A binder for this site on the DUF5318 domain-containing protein from Actinomycetes has to satisfy two kinds of chemistry at once. The target's strands present aromatic and aliphatic side chains that invite nonpolar packing, while the neighbouring loops offer backbone groups and charges that need polar partners.

The target sequence is: MWSQREVIDYALQRRSTLEALRRPGRQLARMEACDADPMLVRAAKHHGEQTKIKCPVCAKTDLVNLHYVFGEQLGQYSGRIKQTPELDKMAHEFGEFKVVVVEVCLECHWNHMILSYLLGDGVKRKPPRRQQTVEDIYG

The starting design, a 72-residue minibinder, is: QQKREFRRFIEFLLEILNNKRDRDTIYNIFFILSILARRTGETEELLDYLRENSKKRTFYRLFERFLRRRRR

Modelled complex:
Amino acid sequence: MWSQREVIDYALQRRSTLEALRRPGRQLARMEACDADPMLVRAAKHHGEQTKIKCPVCAKTDLVNLHYVFGEQLGQYSGRIKQTPELDKMAHEFGEFKVVVVEVCLECHWNHMILSYLLGDGVKRKPPRRQQTVEDIYG
Amino acid sequence: QQKREFRRFIEFLLEILNNKRDRDTIYNIFFILSILARRTGETEELLDYLRENSKKRTFYRLFERFLRRRRR
Repeated sequence: MWSQREVIDYALQRRSTLEALRRPGRQLARMEACDADPMLVRAAKHHGEQTKIKCPVCAKTDLVNLHYVFGEQLGQYSGRIKQTPELDKMAHEFGEFKVVVVEVCLECHWNHMILSYLLGDGVKRKPPRRQQTVEDIYG
Repeated sequence: QQKREFRRFIEFLLEILNNKRDRDTIYNIFFILSILARRTGETEELLDYLRENSKKRTFYRLFERFLRRRRR
């Protein structure tokens, strides 16, 4: 329901990186681009959202997206990974926060930023401590 | 304008980093910071900013080691 604000789209950088990998003799650059940390791969495996976009490097599997949330109003939830159906509720509850989307290939470990944006109405809310406890159990 | 928003986002993440002790969240912030630094070519500027504006010099050293480990 909330519109995305302050959108930063990383598609041009992504394309540039991929074009550089296609040059002859660039096998070392592929290893450097497909350098997802084991913890990032684990996060993508357990908390990622499946896409239908095939990995642009290996073409063996579809990419997984991670949605990180950051915000002063988020308190202890800042820096966590969420599923997209949760984001609108969080924007309502916390007012405003930033979303950062990262794609990861579980096969070759390609990773890149896709998008970052601000979500919510810009009205600051005081974090509800007791509701956060309930959300920690169910969210 | 894009660079101003990039700097504002980095400052926002660093403020969160200064108030966090959860290791998973710290690493998540480091992952995002490293990706942003590569995009802008401003890794040294980011490291300098961490050193000068952080109450936790260990985060500067930890992030530097984090960047080195990614090179394998």

The binder meets the site mainly through its first two helices. Each variant is compared with the parent, meaning the best design up to that point. All structures and all changes in binding are computational predictions, and none has been checked by measurement.

The first variant, F12A, removes a ring in the binder's first helix that rests against target Phe70. It ranks worse than the starting design. No reliable pose emerges, so the cause is uncertain, although a methyl group would be expected to cover much less of this aromatic surface.

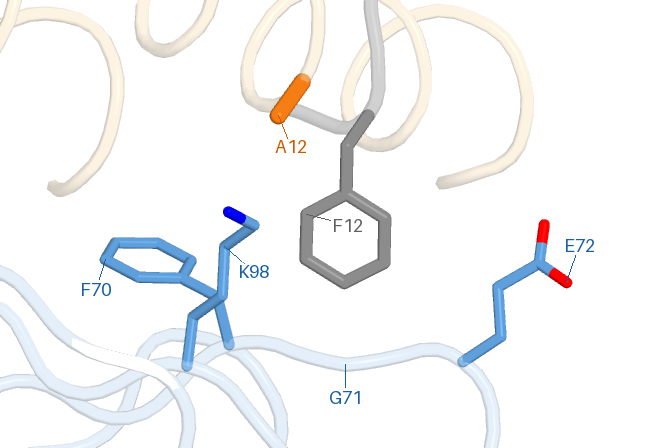
F12A near target Phe70 and Lys98, with the old side chain in gray, the new one in orange and target residues in blue. Dashes in these pictures mark polar contacts in a single prediction; the description keeps to bonds found in a majority of the models.

L13W enlarges the adjacent binder leucine, which also lies against target Phe70. This variant underperforms the parent in silico. Its placement on the target is likewise unresolved, and one can only suppose that the indole is too bulky for the space that leucine occupies.

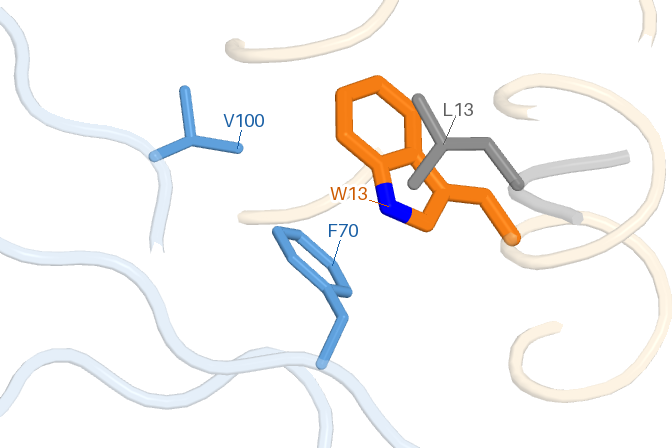
L13W beside target Phe70 and Val100.

In the second helix, T25N replaces a threonine that contacts target Gly79. The modelled interaction gets stronger, and the variant becomes the parent. Asn25 hydrogen-bonds to the backbone of target Gln76 and Ser78 and packs against Gly79 and Arg80, while binder Lys20 shifts its hydrogen bond from the backbone of target Gly75 to that of Ser78. The amide probably reaches peptide groups that the shorter threonine cannot.

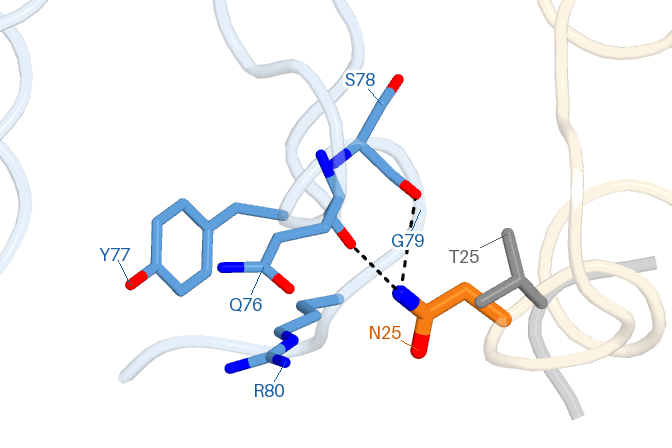
T25N and the target segment from Gln76 to Arg80.

F12M/L36I alters binder Phe12, now touching target Phe70 and Lys98, and binder Leu36, which sits on target Met113. The pair scores below the parent. Both new side chains keep those partners, but binder Ile32 loses target Val100. A subtle change in packing may be responsible, and the substitutions cannot be judged separately.

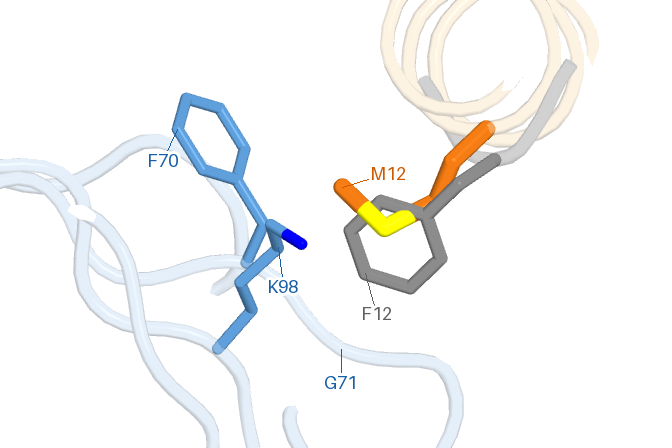
F12M with target Phe70, Gly71 and Lys98.

F31I exchanges a second-helix ring that lies across target Asp37, Met39 and Leu40. The variant is predicted to bind better and is carried forward. Ile31 retains the methionine and leucine but no longer touches the aspartate, which suggests that a compact aliphatic group covers the nonpolar patch without crowding a carboxylate that prefers water.

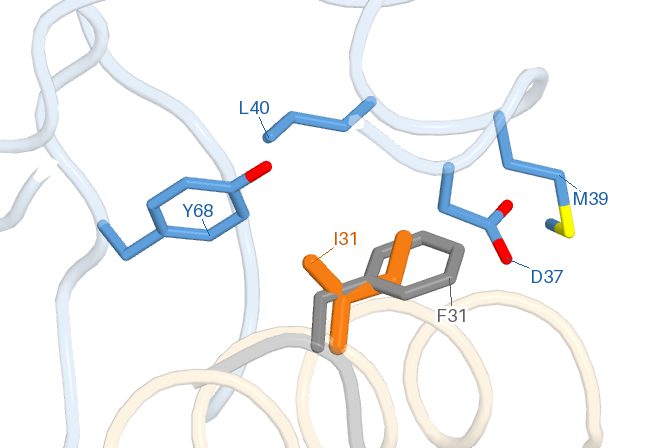
F31I among target Asp37, Met39 and Leu40.

I16L/I32V changes two binder isoleucines, the first against target Phe70 and Gly71, the second against Tyr68 and Phe70. It outperforms the parent in silico and replaces it. Leu16 keeps the same neighbours, and Val32 adds target Val100 despite being smaller. Binder Gln2 also hydrogen-bonds to target Gln13, and binder Leu36 meets target Tyr10. The helices may settle more closely onto the strands, though neither substitution can take the credit alone.

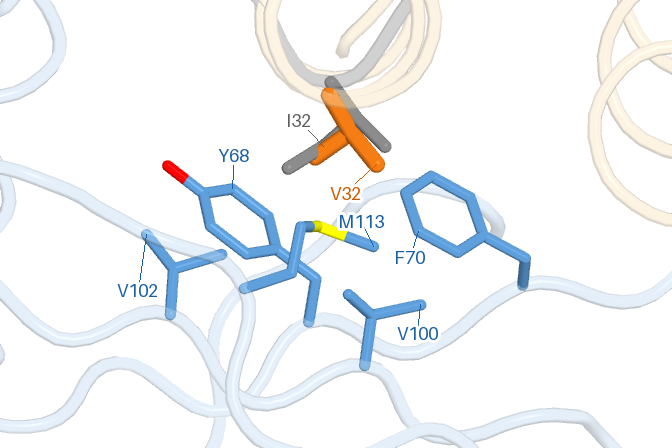
I32V facing target Tyr68, Phe70 and Val100.

I35T puts a hydroxyl into a second-helix position that packs against target Met113. The result ranks far worse. Thr35 only grazes target Leu40, Asn111 and Met113, and binder Gln2 and Phe6 lose contacts, although binder Arg39 gains a salt bridge to target Asp35. Threonine keeps isoleucine's branching, so the likely problem is its smaller size and its polarity in a largely nonpolar setting.

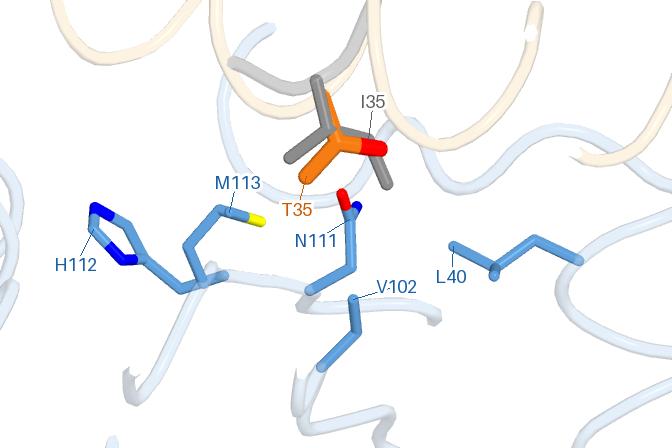
I35T near target Leu40, Asn111 and Met113.

E15D/R21S/V32A/L36Y combines two binder positions lacking stable target contacts, Glu15 and Arg21, with two in the interface: Val32 on target Tyr68, Phe70 and Val100, and Leu36 on target Tyr10. It scores far below the parent, and no dependable pose is found. Shrinking one packing residue while enlarging another could spoil the fit, but there are no contacts with which to test that idea.

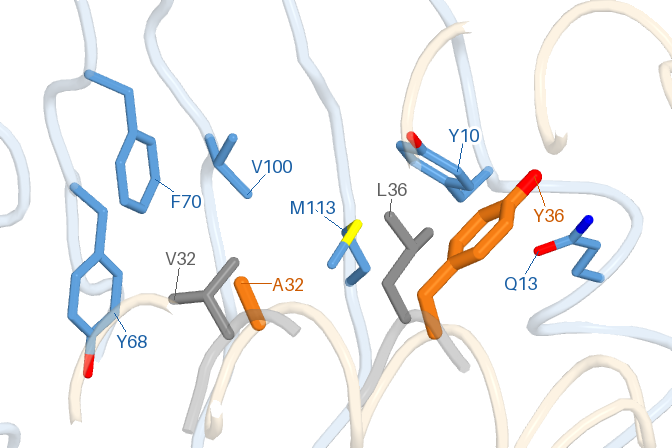
V32A and L36Y with target Tyr10, Tyr68, Phe70, Val100 and Met113.

K20N shortens a lysine in the binder loop between the first two helices, which by now only brushes target Gly75, Gln76 and Ser78. The modelled interaction gets weaker. Asn20 nevertheless hydrogen-bonds to the backbone of target Ser78, and binder Asp22 and Tyr27 gain polar contacts with target Arg80 and Asp37, respectively. Binder Phe6 loses target Ile8 and Asn25 loses Arg80, but these mixed changes do not clearly explain the result.

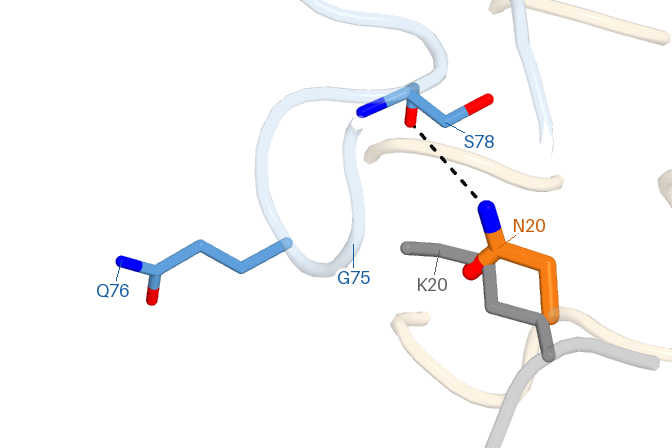
K20N alongside target Gly75, Gln76 and Ser78.

F6N/F9L/K20N/Y27G joins the same loop substitution to the removal of three binder rings. Phe6 touches target Ile8, Tyr10 and Gln13; Phe9 touches Lys98, Val100 and Ser116; and Tyr27 touches Met39. This combination ranks better, and all four substitutions pass into the new parent. Asn6 hydrogen-bonds to target Tyr10, Leu9 packs against Ile8 and Lys98, Asn20 again bonds to the Ser78 backbone, and Gly27 has no lasting partner. Because K20N alone is unfavourable, the gain presumably depends on one or more of the ring replacements, perhaps through reduced crowding.

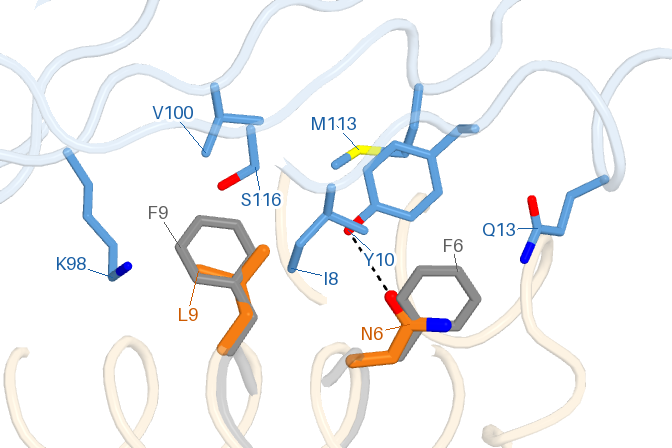
F9L and F6N with target Ile8, Tyr10, Gln13, Lys98 and Val100.

F12L substitutes an aliphatic side chain for the binder ring on target Phe70 and Lys98. It ranks about level with the parent, which is retained. Leu12 keeps only Lys98, while binder Leu9 moves from that lysine to target Val100. Taken with F12A, this suggests that the position needs some nonpolar bulk but not necessarily a ring.

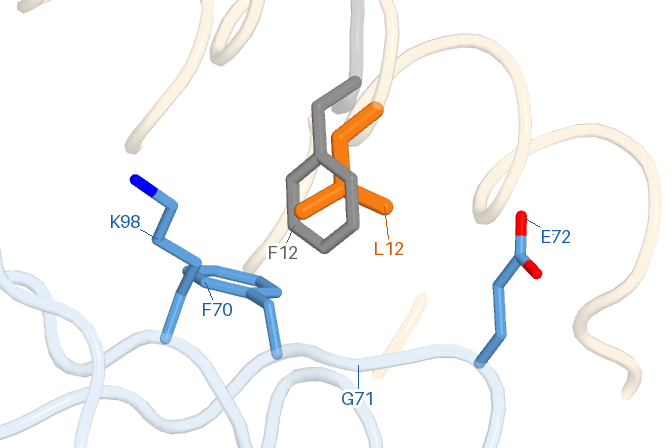
F12L near target Phe70 and Lys98.

N6Q/L13M/L36M/R39E changes binder Asn6, bonded to target Tyr10; Leu13, on target Phe70; and Leu36, on target Tyr10 and Met113. It also reverses the charge of binder Arg39, which bonds to the backbone of target Ala33 and Asn111 and rests on His112. The variant is predicted to bind worse. Gln6 and Met13 keep their partners, Met36 loses Tyr10, and Glu39 bonds instead to His112 and the Met113 backbone. Binder Arg70 also loses its salt bridge to target Asp37. A carboxylate cannot donate hydrogen bonds as arginine does, which may contribute, but its effect is not isolated.

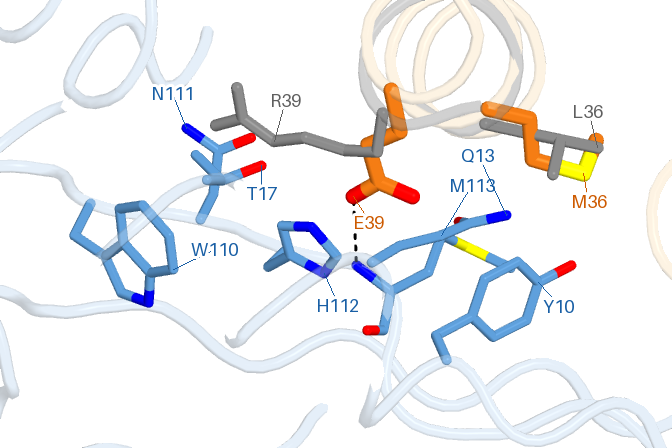
R39E and L36M with target Tyr10, Asn111, His112 and Met113.

Near the binder's amino terminus, Q2L replaces a glutamine that packs against target Ile8 and hydrogen-bonds to the Asp9 backbone. In silico, it underperforms the parent. Leu2 finds no persistent contact, and binder Asn6 and Asn20 lose their hydrogen bonds, although a few contacts form elsewhere. The amide appears to help fasten this end of the helix in a way that leucine cannot.

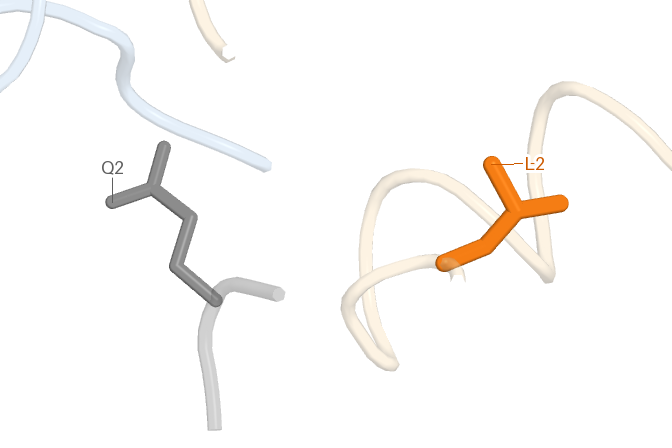
Q2L with the parent binder laid onto the new pose, where no target residue is near enough to be drawn.

E5F/F12I/N28D/R39H involves binder Glu5, on target Ile8, and binder Asn28, which touches target Tyr68 and bonds to the Gly79 backbone. Phe12 and Arg39 start with the contacts described above. The modelled interaction gets much weaker. Phe5 adds target Glu6, Ile12 loses Phe70, and His39 trades the Ala33 and Asn111 backbone bonds for one to Met113. Asp28 no longer bonds to Gly79, and binder Asn20 and Asn25 lose their bonds to target Ser78 and Gln76, respectively. Loosening of that loop's attachment is plausibly part of the cause.

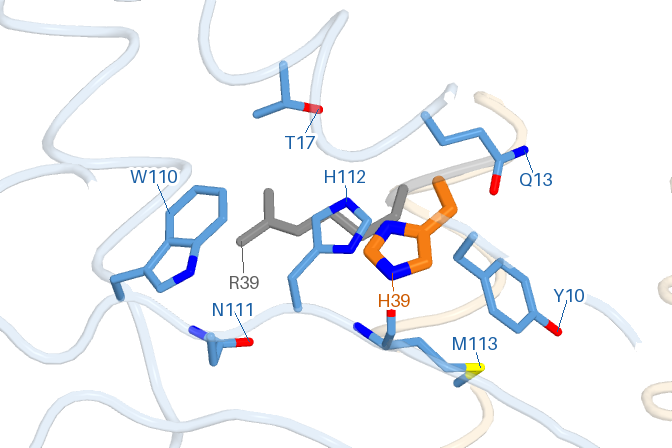
R39H among target Tyr10, Asn111, His112 and Met113.

Q2E/E5A/I35A/R39K alters binder Gln2 and Glu5, both on target Ile8; Ile35, now on target Leu40, His112 and Met113; and Arg39, bonded to the target backbone. It falls far below the parent in the ranking. Ala5 and Lys39 preserve their predecessors' contacts, whereas Glu2 loses the bond to target Asp9 and Ala35 scarcely reaches Asn111 and Met113. The loss of bulk at position 35 recalls I35T and is a likely contributor, though the other substitutions may share responsibility.

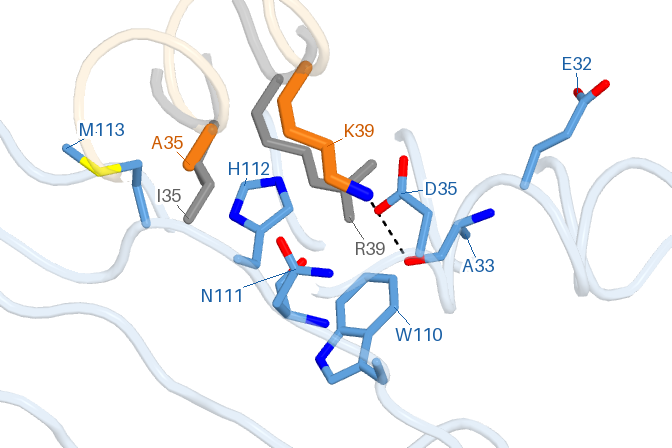
R39K and I35A with target Ala33, Asn111, His112 and Met113.

V32L enlarges the binder valine that sits against target Tyr68, Phe70 and Val100. The variant ranks worse. Leu32 touches the same residues, but binder Gln2 loses target Ile8, Asn20 loses Ser78, and Ile35 loses Leu40. The longer side chain may hold the helix slightly off the strands, disturbing contacts at a distance.

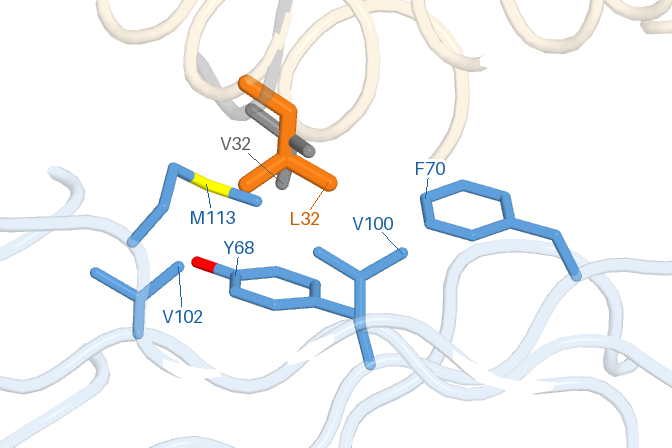
V32L against target Tyr68, Phe70 and Val100.

N28D, on its own, turns the binder amide that contacts target Tyr68 and bonds to the Gly79 backbone into a carboxylate. Predicted binding is worse than the parent's. Asp28 stays against both residues but loses the hydrogen bond, and the backbone bonds made by binder Gln2 and Asn20 also disappear. Since the shape hardly changes, the likely cause is the missing donor or a charge placed beside a backbone carbonyl.

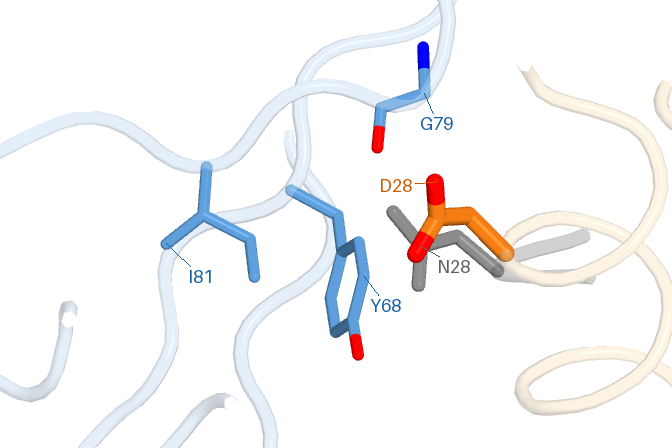
N28D beside target Tyr68, Gly79 and Ile81.

Q2L/F12H/L13V/L36V replaces binder Gln2, on target Ile8 and Asp9; Phe12 and Leu13, both on target Phe70; and Leu36, on target Tyr10 and Met113. It scores far below the parent. Leu2 is again disengaged, His12 retains only Lys98, Val13 stays on Phe70, and Val36 loses Tyr10. Binder Glu15 also comes close to the like-charged target Glu72. Thinner nonpolar packing and charge repulsion probably add to the penalty seen for Q2L alone.

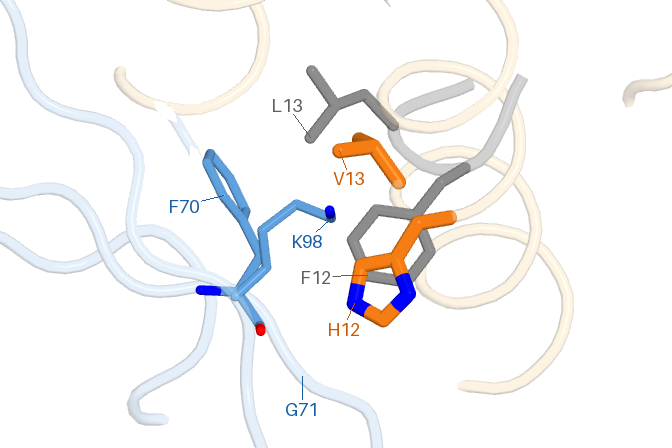
F12H and L13V near target Phe70, Gly71 and Lys98.

The best design overall is therefore the one produced by F6N/F9L/K20N/Y27G, which also carries T25N, F31I and I16L/I32V. It is predicted to bind far better than the starting design, and its interface is modelled with confidence.

Its sequence is: QQKRENRRLIEFLLELLNNNRDRDNIGNIFIVLSILARRTGETEELLDYLRENSKKRTFYRLFERFLRRRRR

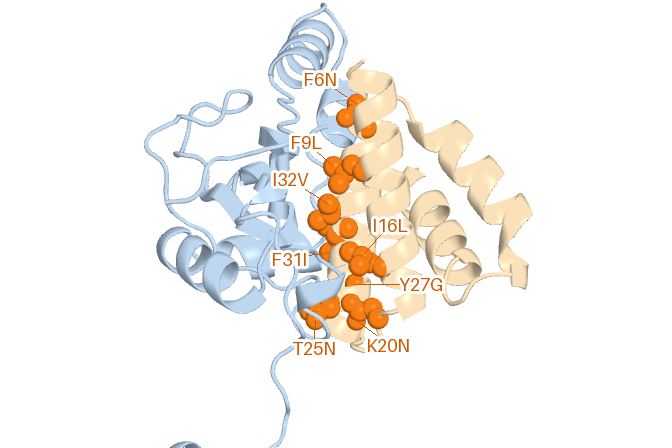
The final complex, with the target in pale blue, the binder in pale orange and side chains that differ from the start as orange spheres.

For this target, the predictions favour a nonpolar core of closely matched side chains. Target Tyr68, Phe70 and Val100 are covered by binder Phe12, Leu13, Leu16, Ile29 and Val32. Leucine serves about as well as phenylalanine at position 12, and valine is preferred to leucine at 32. Isoleucines at binder positions 31 and 35, together with Leu36, suit the adjoining surface of target Tyr10, Met39, Leu40 and Met113.

Around this core, the models favour amides that hydrogen-bond to the target backbone: binder Asn25 and Asn28 along the Gln76 to Gly79 loop, and Gln2 at target Asp9. Binder Asn6, Leu9 and Asn20 have support only as part of a combination. Binder Arg38 and Arg70 meet the acidic loop containing target Asp35 and Asp37, and binder Arg39 bonds to nearby backbone, although none of these arginines is tested alone. The predictions argue against alanine at binder position 12, tryptophan at 13, leucine at 2 and a carboxylate at 28, and most strongly against a small or polar side chain at 35.